# Mutating a minibinder against Group-specific protein

The target is Group-specific protein, or possibly one domain of it: MITVDNYIDSIKANLEKHSDLLVGNLKNITTYNYFSEIDLLDFTAFIEPTNFEISIRMFSMDREANEVFYEGNDTTVFAGSVDVISDVTYYQLIDNSLDDFLDNFYEENYPAIYELEQKAFTDWFGQCWKKSGGDILSLPSFFVFHDDTKSYELKNNQWIDDEEKWS

The starting minibinder is: MRVRLKETEDGVIVNIFNGKGHSFSLPNEALGLYEPISVEEILELLEKEVDKIIEEEKLNESEKEFLYMKMKSLAQKIYILMRIKRKKQ

Here is the predicted structure of the unmutated complex.
Amino acid sequence: MITVDNYIDSIKANLEKHSDLLVGNLKNITTYNYFSEIDLLDFTAFIEPTNFEISIRMFSMDREANEVFYEGNDTTVFAGSVDVISDVTYYQLIDNSLDDFLDNFYEENYPAIYELEQKAFTDWFGQCWKKSGGDILSLPSFFVFHDDTKSYELKNNQWIDDEEKWS
Amino acid sequence: MRVRLKETEDGVIVNIFNGKGHSFSLPNEALGLYEPISVEEILELLEKEVDKIIEEEKLNESEKEFLYMKMKSLAQKIYILMRIKRKKQ
């Protein structure tokens, strides 16, 4: 029988299978020679809740929320964006169709279950970020869901509103 | 580029910020509140709207890819939100 607790525990267990890969990729990202026009880094999560997949891409951003690109000649300079991790399956249906899962479990627990999912993704990413040495980056760095009005500040382990981020 | 979804009583509003703001809305009826539609059908509606923005802003391939990735995620979220709305009626 599926419960909120065992669903969230399953998500956490599935995410942990990918932690070493995420840490390795984040460690590599900490070594980049970032273009001077970059003001912050956005690690954007793309959640596909009907496929139970998460992908994360890092975007180099200015304070006007534009992606920063480098068109100069120095091949050692980083700008733009890069995939951090792609198509990570965070849950697998057992004995249920997607419709049964939604009708008989997910919808009845919404919105609380959605908040618990976001916390699981955020805690996982934040832990991997710290393990990778991400705190050595001088650039402000955030974890963001695709449709959020707030961002998770990775160095300070707190959510902030966009007005604080882009000023 | 930032993308935000706002659920309203009458549908959804999608805001896209790329140096300037773009906004479009899709009504509950088009999103399958009364006659359910698939995730793929919702995605097609979203892609029609973002294609206009791509052309207007002359977005590069990276920006287009970002926007399509966002729409793929939003379509699935909207699908679930419409199921929840339908259940509350």

All structures and effects on binding described here are estimates from computational modelling, not measurements.

## Design 1: F66Y

Binding-wise, the F66Y variant is predicted to be unchanged. Phe66, on the binder's second helix, rests against the target's Phe46 and Phe59. Tyrosine keeps these aromatic contacts, and its hydroxyl finds no steady partner. The starting sequence remains the parent, the best design so far, on which the next mutation is made.

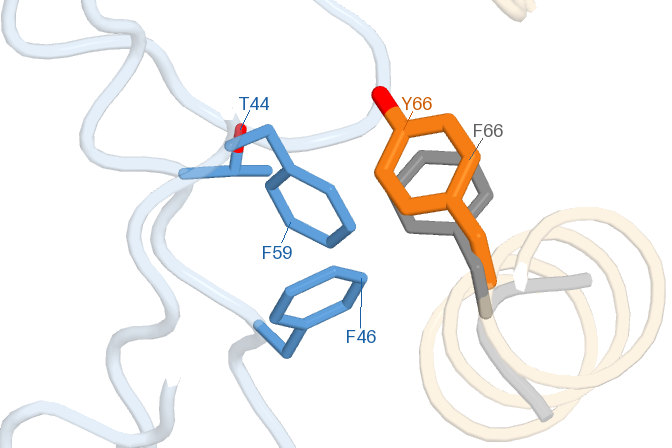
F66Y beside target Thr44, Phe46 and Phe59, with the old side chain gray, the new one orange and target residues blue. Here and below, any dashes link polar atoms that lie close in one sampled model; a bond that most other predictions lack is treated as absent in the text.

## Design 2: R2H

R2H likely makes the binder neither tighter nor looser than the parent. Arg2, on the first strand, lies against the target's Ala65 and Trp166 and forms a salt bridge with its Asp162. The shorter histidine only grazes Ala65, which suggests that the arginine's contacts contribute little. Arg2 stays.

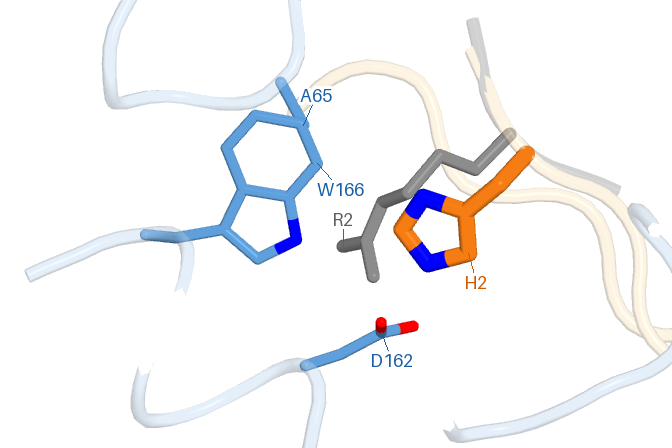
R2H with target Ala65, Asp162 and Trp166.

## Design 3: E63N

Following E63N, the complex is predicted to be equally stable. Neither glutamate nor asparagine at this second-helix position makes lasting contact with the target, so removing the charge appears to matter little. The parent is retained.

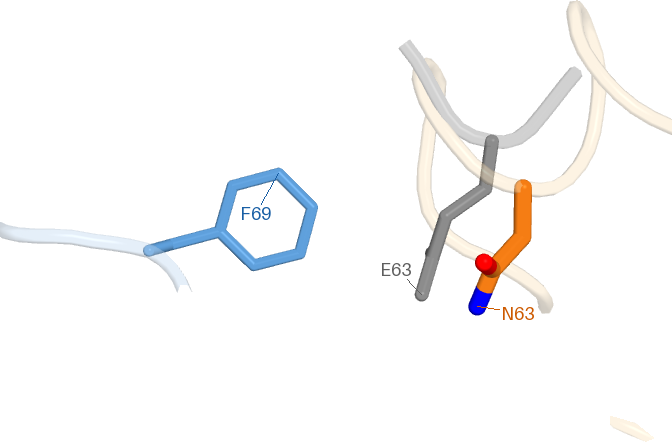
E63N near target Phe69.

## Design 4: G21L and F66M

The G21L/F66M variant shows improved predicted binding. Position 21, on the third strand, has no steady target contact as either glycine or leucine. At position 66, methionine keeps the contact with the target's Phe59 and exchanges Phe46 for Glu67. Nearby, binder Ser73 now meets Phe46, and binder Glu65 forms a salt bridge with target Arg57.

A flexible hydrophobic chain may fit this surface more easily than a rigid ring, but this comparison cannot separate the two mutations. Both pass into the new parent.

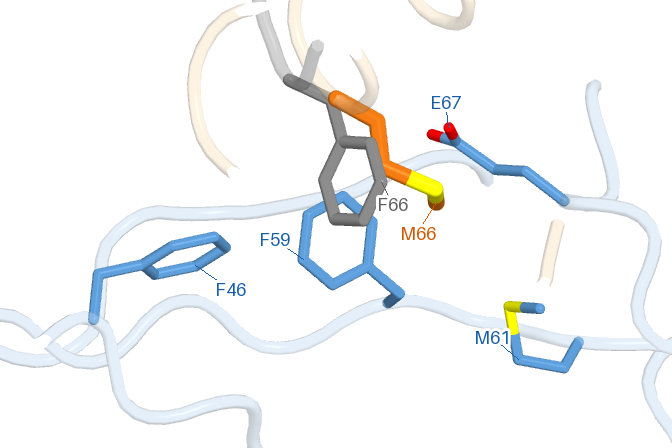
F66M among target Phe46, Phe59, Met61 and Glu67.

## Design 5: S62T and S73R

S62T with S73R likely makes a much looser binder than the parent. Both sites lie on the second helix. Ser62 hydrogen-bonds to the target's Glu67 and touches its Phe69, whereas threonine does neither. Ser73 sits against the target's Phe46 and His146; arginine leaves His146 and reaches Ile47, Glu48 and Ser55, forming a salt bridge with Glu48.

Despite that new pairing, the binder loses contacts at Met1, Glu63 and Glu65. Extra bulk may unseat the helix, though either mutation could be responsible. Both are discarded.

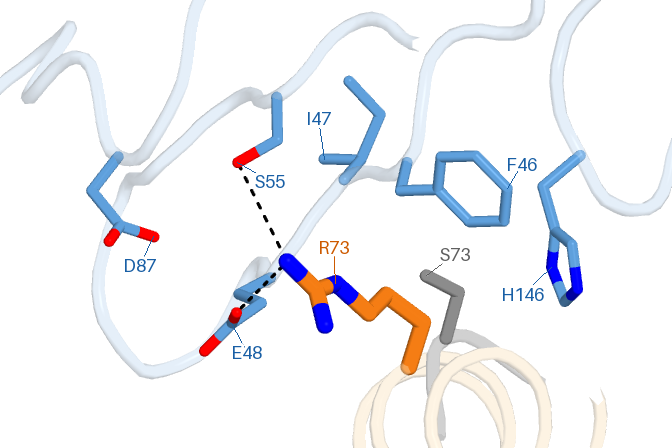
S73R with target Phe46, Ile47, Glu48, Ser55, Asp87 and His146.

## Design 6: L81V

After L81V, the modelled complex is just as stable. Leu81, late in the second helix, leans on the target's Tyr110, and the shorter valine loses that contact. This hydrophobic contact therefore seems dispensable. The parent keeps Leu81.

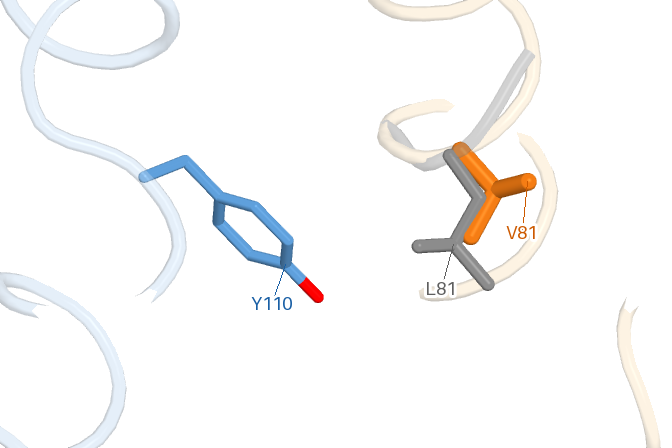
L81V next to target Tyr110.

## Design 7: R4Y and Q76T

Predicted binding is unchanged for the R4Y/Q76T variant. On the first strand, Arg4 forms a salt bridge with the target's Asp162. Tyrosine instead lies against Asp148, Thr149 and Asp162 and hydrogen-bonds to Asp162 and Trp166. On the second helix, Gln76 fits against the target's Glu48, Pro49 and Thr50, hydrogen-bonding to Thr50, while the shorter threonine only brushes this stretch.

A gain at one site may offset a loss at the other, or both may be neutral. Neither mutation is kept.

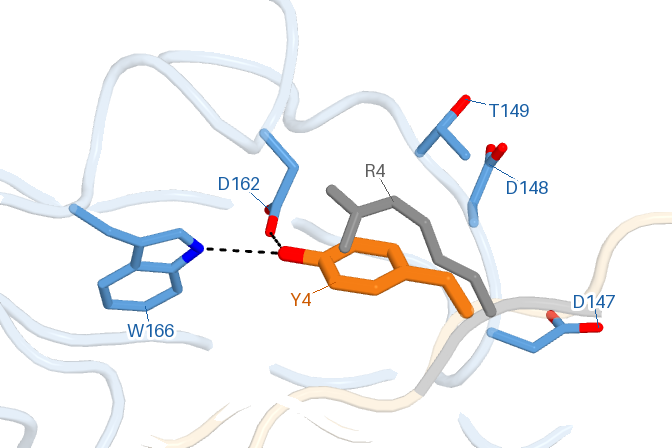
R4Y with target Asp147, Asp148, Thr149, Asp162 and Trp166.

## Design 8: M1Q and E63W

M1Q with E63W is expected to leave the binder neither tighter nor looser. The binder's first residue hydrogen-bonds to target Ala65 through the backbone, so glutamine serves as well as methionine. Binder Glu63 touches the target's Phe69 in this parent, but tryptophan, for all its size, makes no lasting contact. The parent stands.

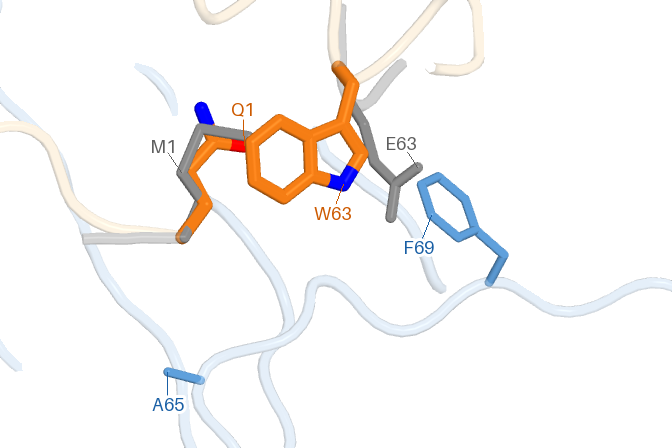
M1Q and E63W with target Ala65 and Phe69.

## Design 9: V39T

Following V39T, the complex is predicted to be more stable. Val39, on the first helix, only skims the target's Thr50, whereas threonine settles against it. Binder Ser73 also gains a hydrogen bond to the target's His146, and binder Gln76 gains bonds to its Glu48 and the Asn51 backbone.

Threonine has valine's shape with a hydroxyl replacing a methyl, which may better suit this polar loop. This design becomes the parent.

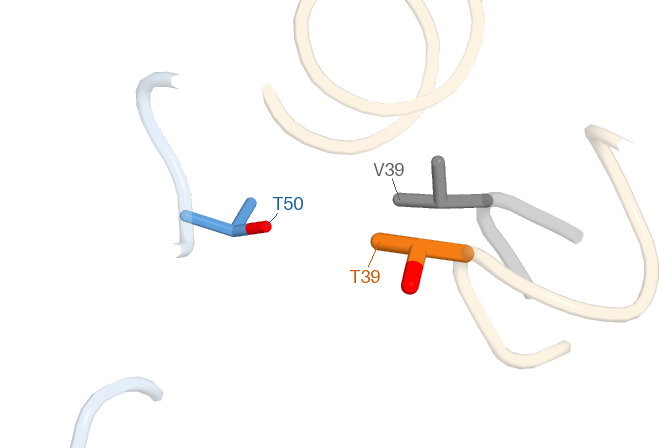
V39T beside target Thr50.

## Design 10: M66F

In the M66F variant, predicted binding is impaired. Binder Met66 contacts the target's Phe59, and the restored phenylalanine touches both Phe46 and Phe59. However, binder Thr39 loses its contact with target Thr50, and binder Ser73 its hydrogen bond to target His146.

Because Leu21 is still present, this reversal isolates a preference for methionine at position 66. The ring may hold the helix in a less favorable position. Met66 stays.

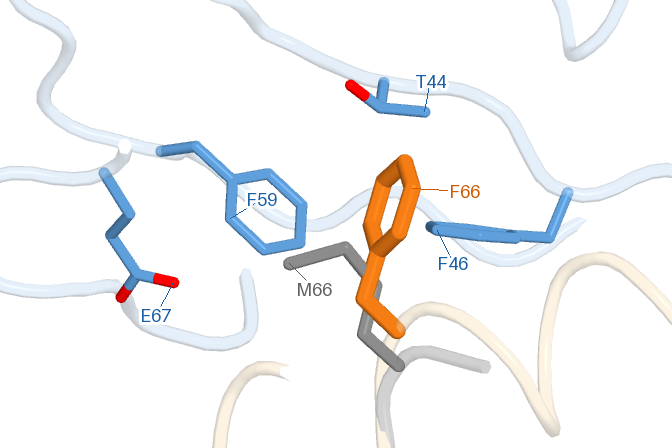
M66F with target Thr44, Phe46, Phe59 and Glu67.

## Design 11: L74R

L74R likely makes a far looser binder than the parent. Leu74, midway along the second helix, lies against the target's His146 and Asp147. Arginine still touches His146 and forms a salt bridge with Asp147, but binder Lys70 loses its hydrogen bond to the His146 backbone, and binder Ser73 no longer fits against that residue.

The salt bridge probably cannot repay the cost of placing a long, charged chain where leucine fits closely. The mutation is dropped.

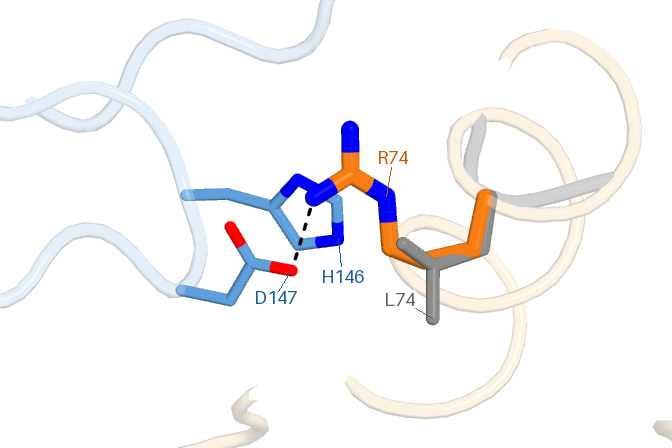
L74R against target His146 and Asp147.

## Design 12: K70S

With K70S, the computed complex is more stable. Lys70, on the second helix, spans the target's Phe46 and His146 and hydrogen-bonds to the His146 backbone. Serine gives up Phe46 but remains against His146 and hydrogen-bonds to its side chain. Binder Met66 now reaches Phe46, and binder Glu65 regains its salt bridge with target Arg57, although it also approaches the like-charged target Asp83.

The small side chain may let the helix sit more snugly. This design is the new parent.

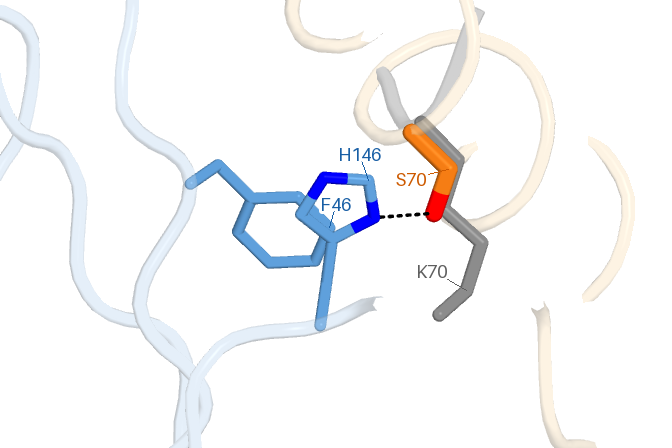
K70S with target Phe46 and His146.

## Design 13: L5N

Predicted binding is severely impaired in the L5N variant. Leu5, on the first strand, scarcely reaches the target's Asp147, and asparagine makes no steady contact. Binder Leu74 and Tyr79 also lose their contacts with target Asp147 and Thr50, respectively.

The direct contact at position 5 is too slight to explain so large an effect. Leucine may instead support the binder's own fold, and it is retained.

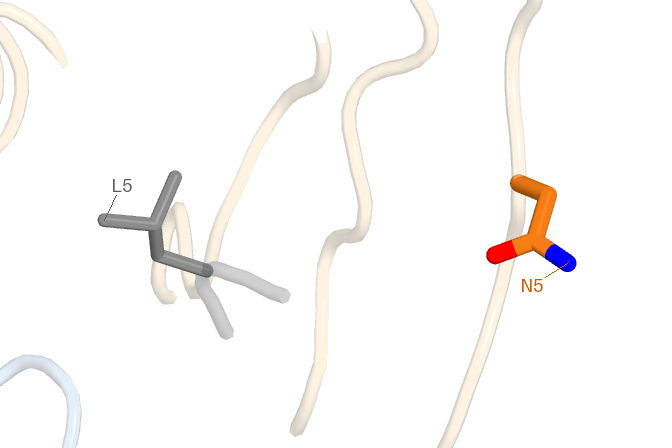
L5N, with the old binder laid onto the new pose and no target residue close enough to draw.

## Design 14: L81D

L81D likely leaves the binder neither tighter nor looser. Aspartate makes only glancing contact with the target's Tyr110, on which binder Leu81 rests. As with valine, weakening this contact has no apparent cost, even with a charge added. The parent is unchanged.

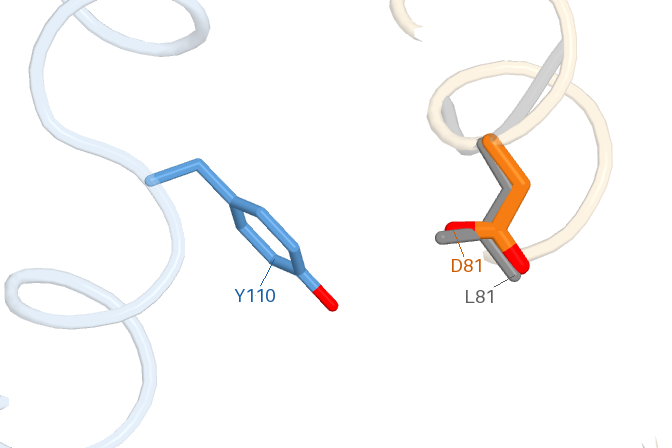
L81D near target Tyr110.

## Design 15: K58G

Following K58G, the complex is expected to be equally stable. Position 58 lies in a binder loop with no steady target contact before or after, and the loop seems to tolerate glycine's flexibility. The mutation is not carried forward.

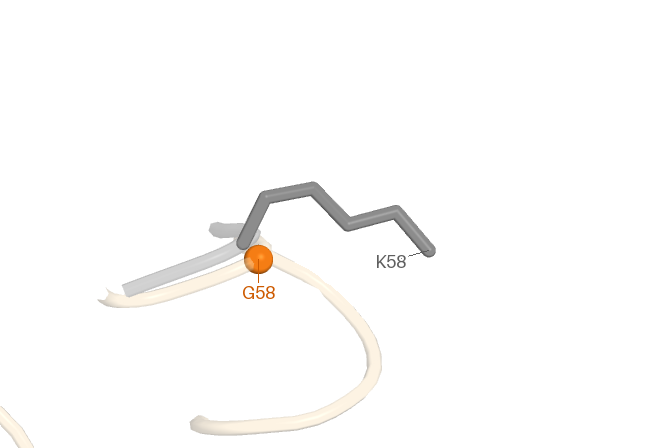
K58G, with no target residue close enough to draw.

## The final design

Design 12 is the best overall. It carries G21L, V39T, F66M and K70S and is predicted to bind far better than the starting minibinder, with a confidently modelled interface.

Its sequence is: MRVRLKETEDGVIVNIFNGKLHSFSLPNEALGLYEPISTEEILELLEKEVDKIIEEEKLNESEKEMLYMSMKSLAQKIYILMRIKRKKQ

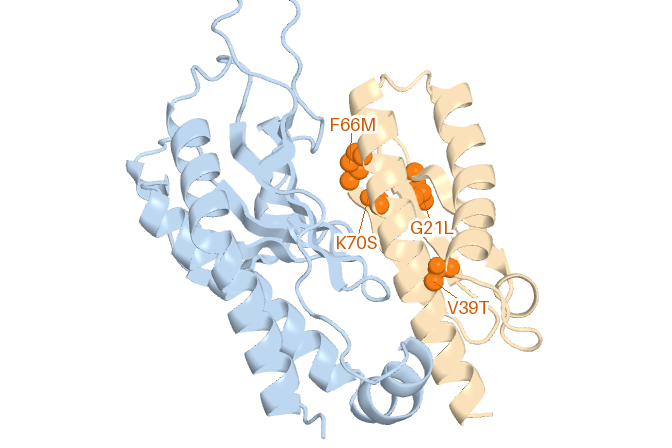
The final complex, with the target pale blue, the binder pale orange and side chains that differ from the start as orange spheres.

## What this target wants from a binder

The binder's second helix carries most of the interface. The predictions favor flexible, hydrophobic methionine at position 66 against the target's Phe46 and Phe59, and small serine at 70 and leucine at 74 against its His146. They also favor threonine at binder position 39, beside target Thr50.

The best model keeps serines at binder positions 62 and 73, though these were only changed together. Binder Gln76 hydrogen-bonds to the target's Glu48 to Asn51 stretch, and binder Ile80 and Ile84 cover its Leu102, Tyr106 and Tyr110. Binder Lys72, Lys77, Arg83 and Lys87 pair with acidic target residues. None of these was tested alone, so their importance is inferred from the structure.

The predictions argue against an aromatic ring at binder position 66, arginine at 74, the S62T/S73R combination, and asparagine in place of Leu5. Binder positions 2, 58, 63 and 81 tolerate the substitutions tried. Overall, the models favor a close fit along the helix over longer side chains that add a salt bridge.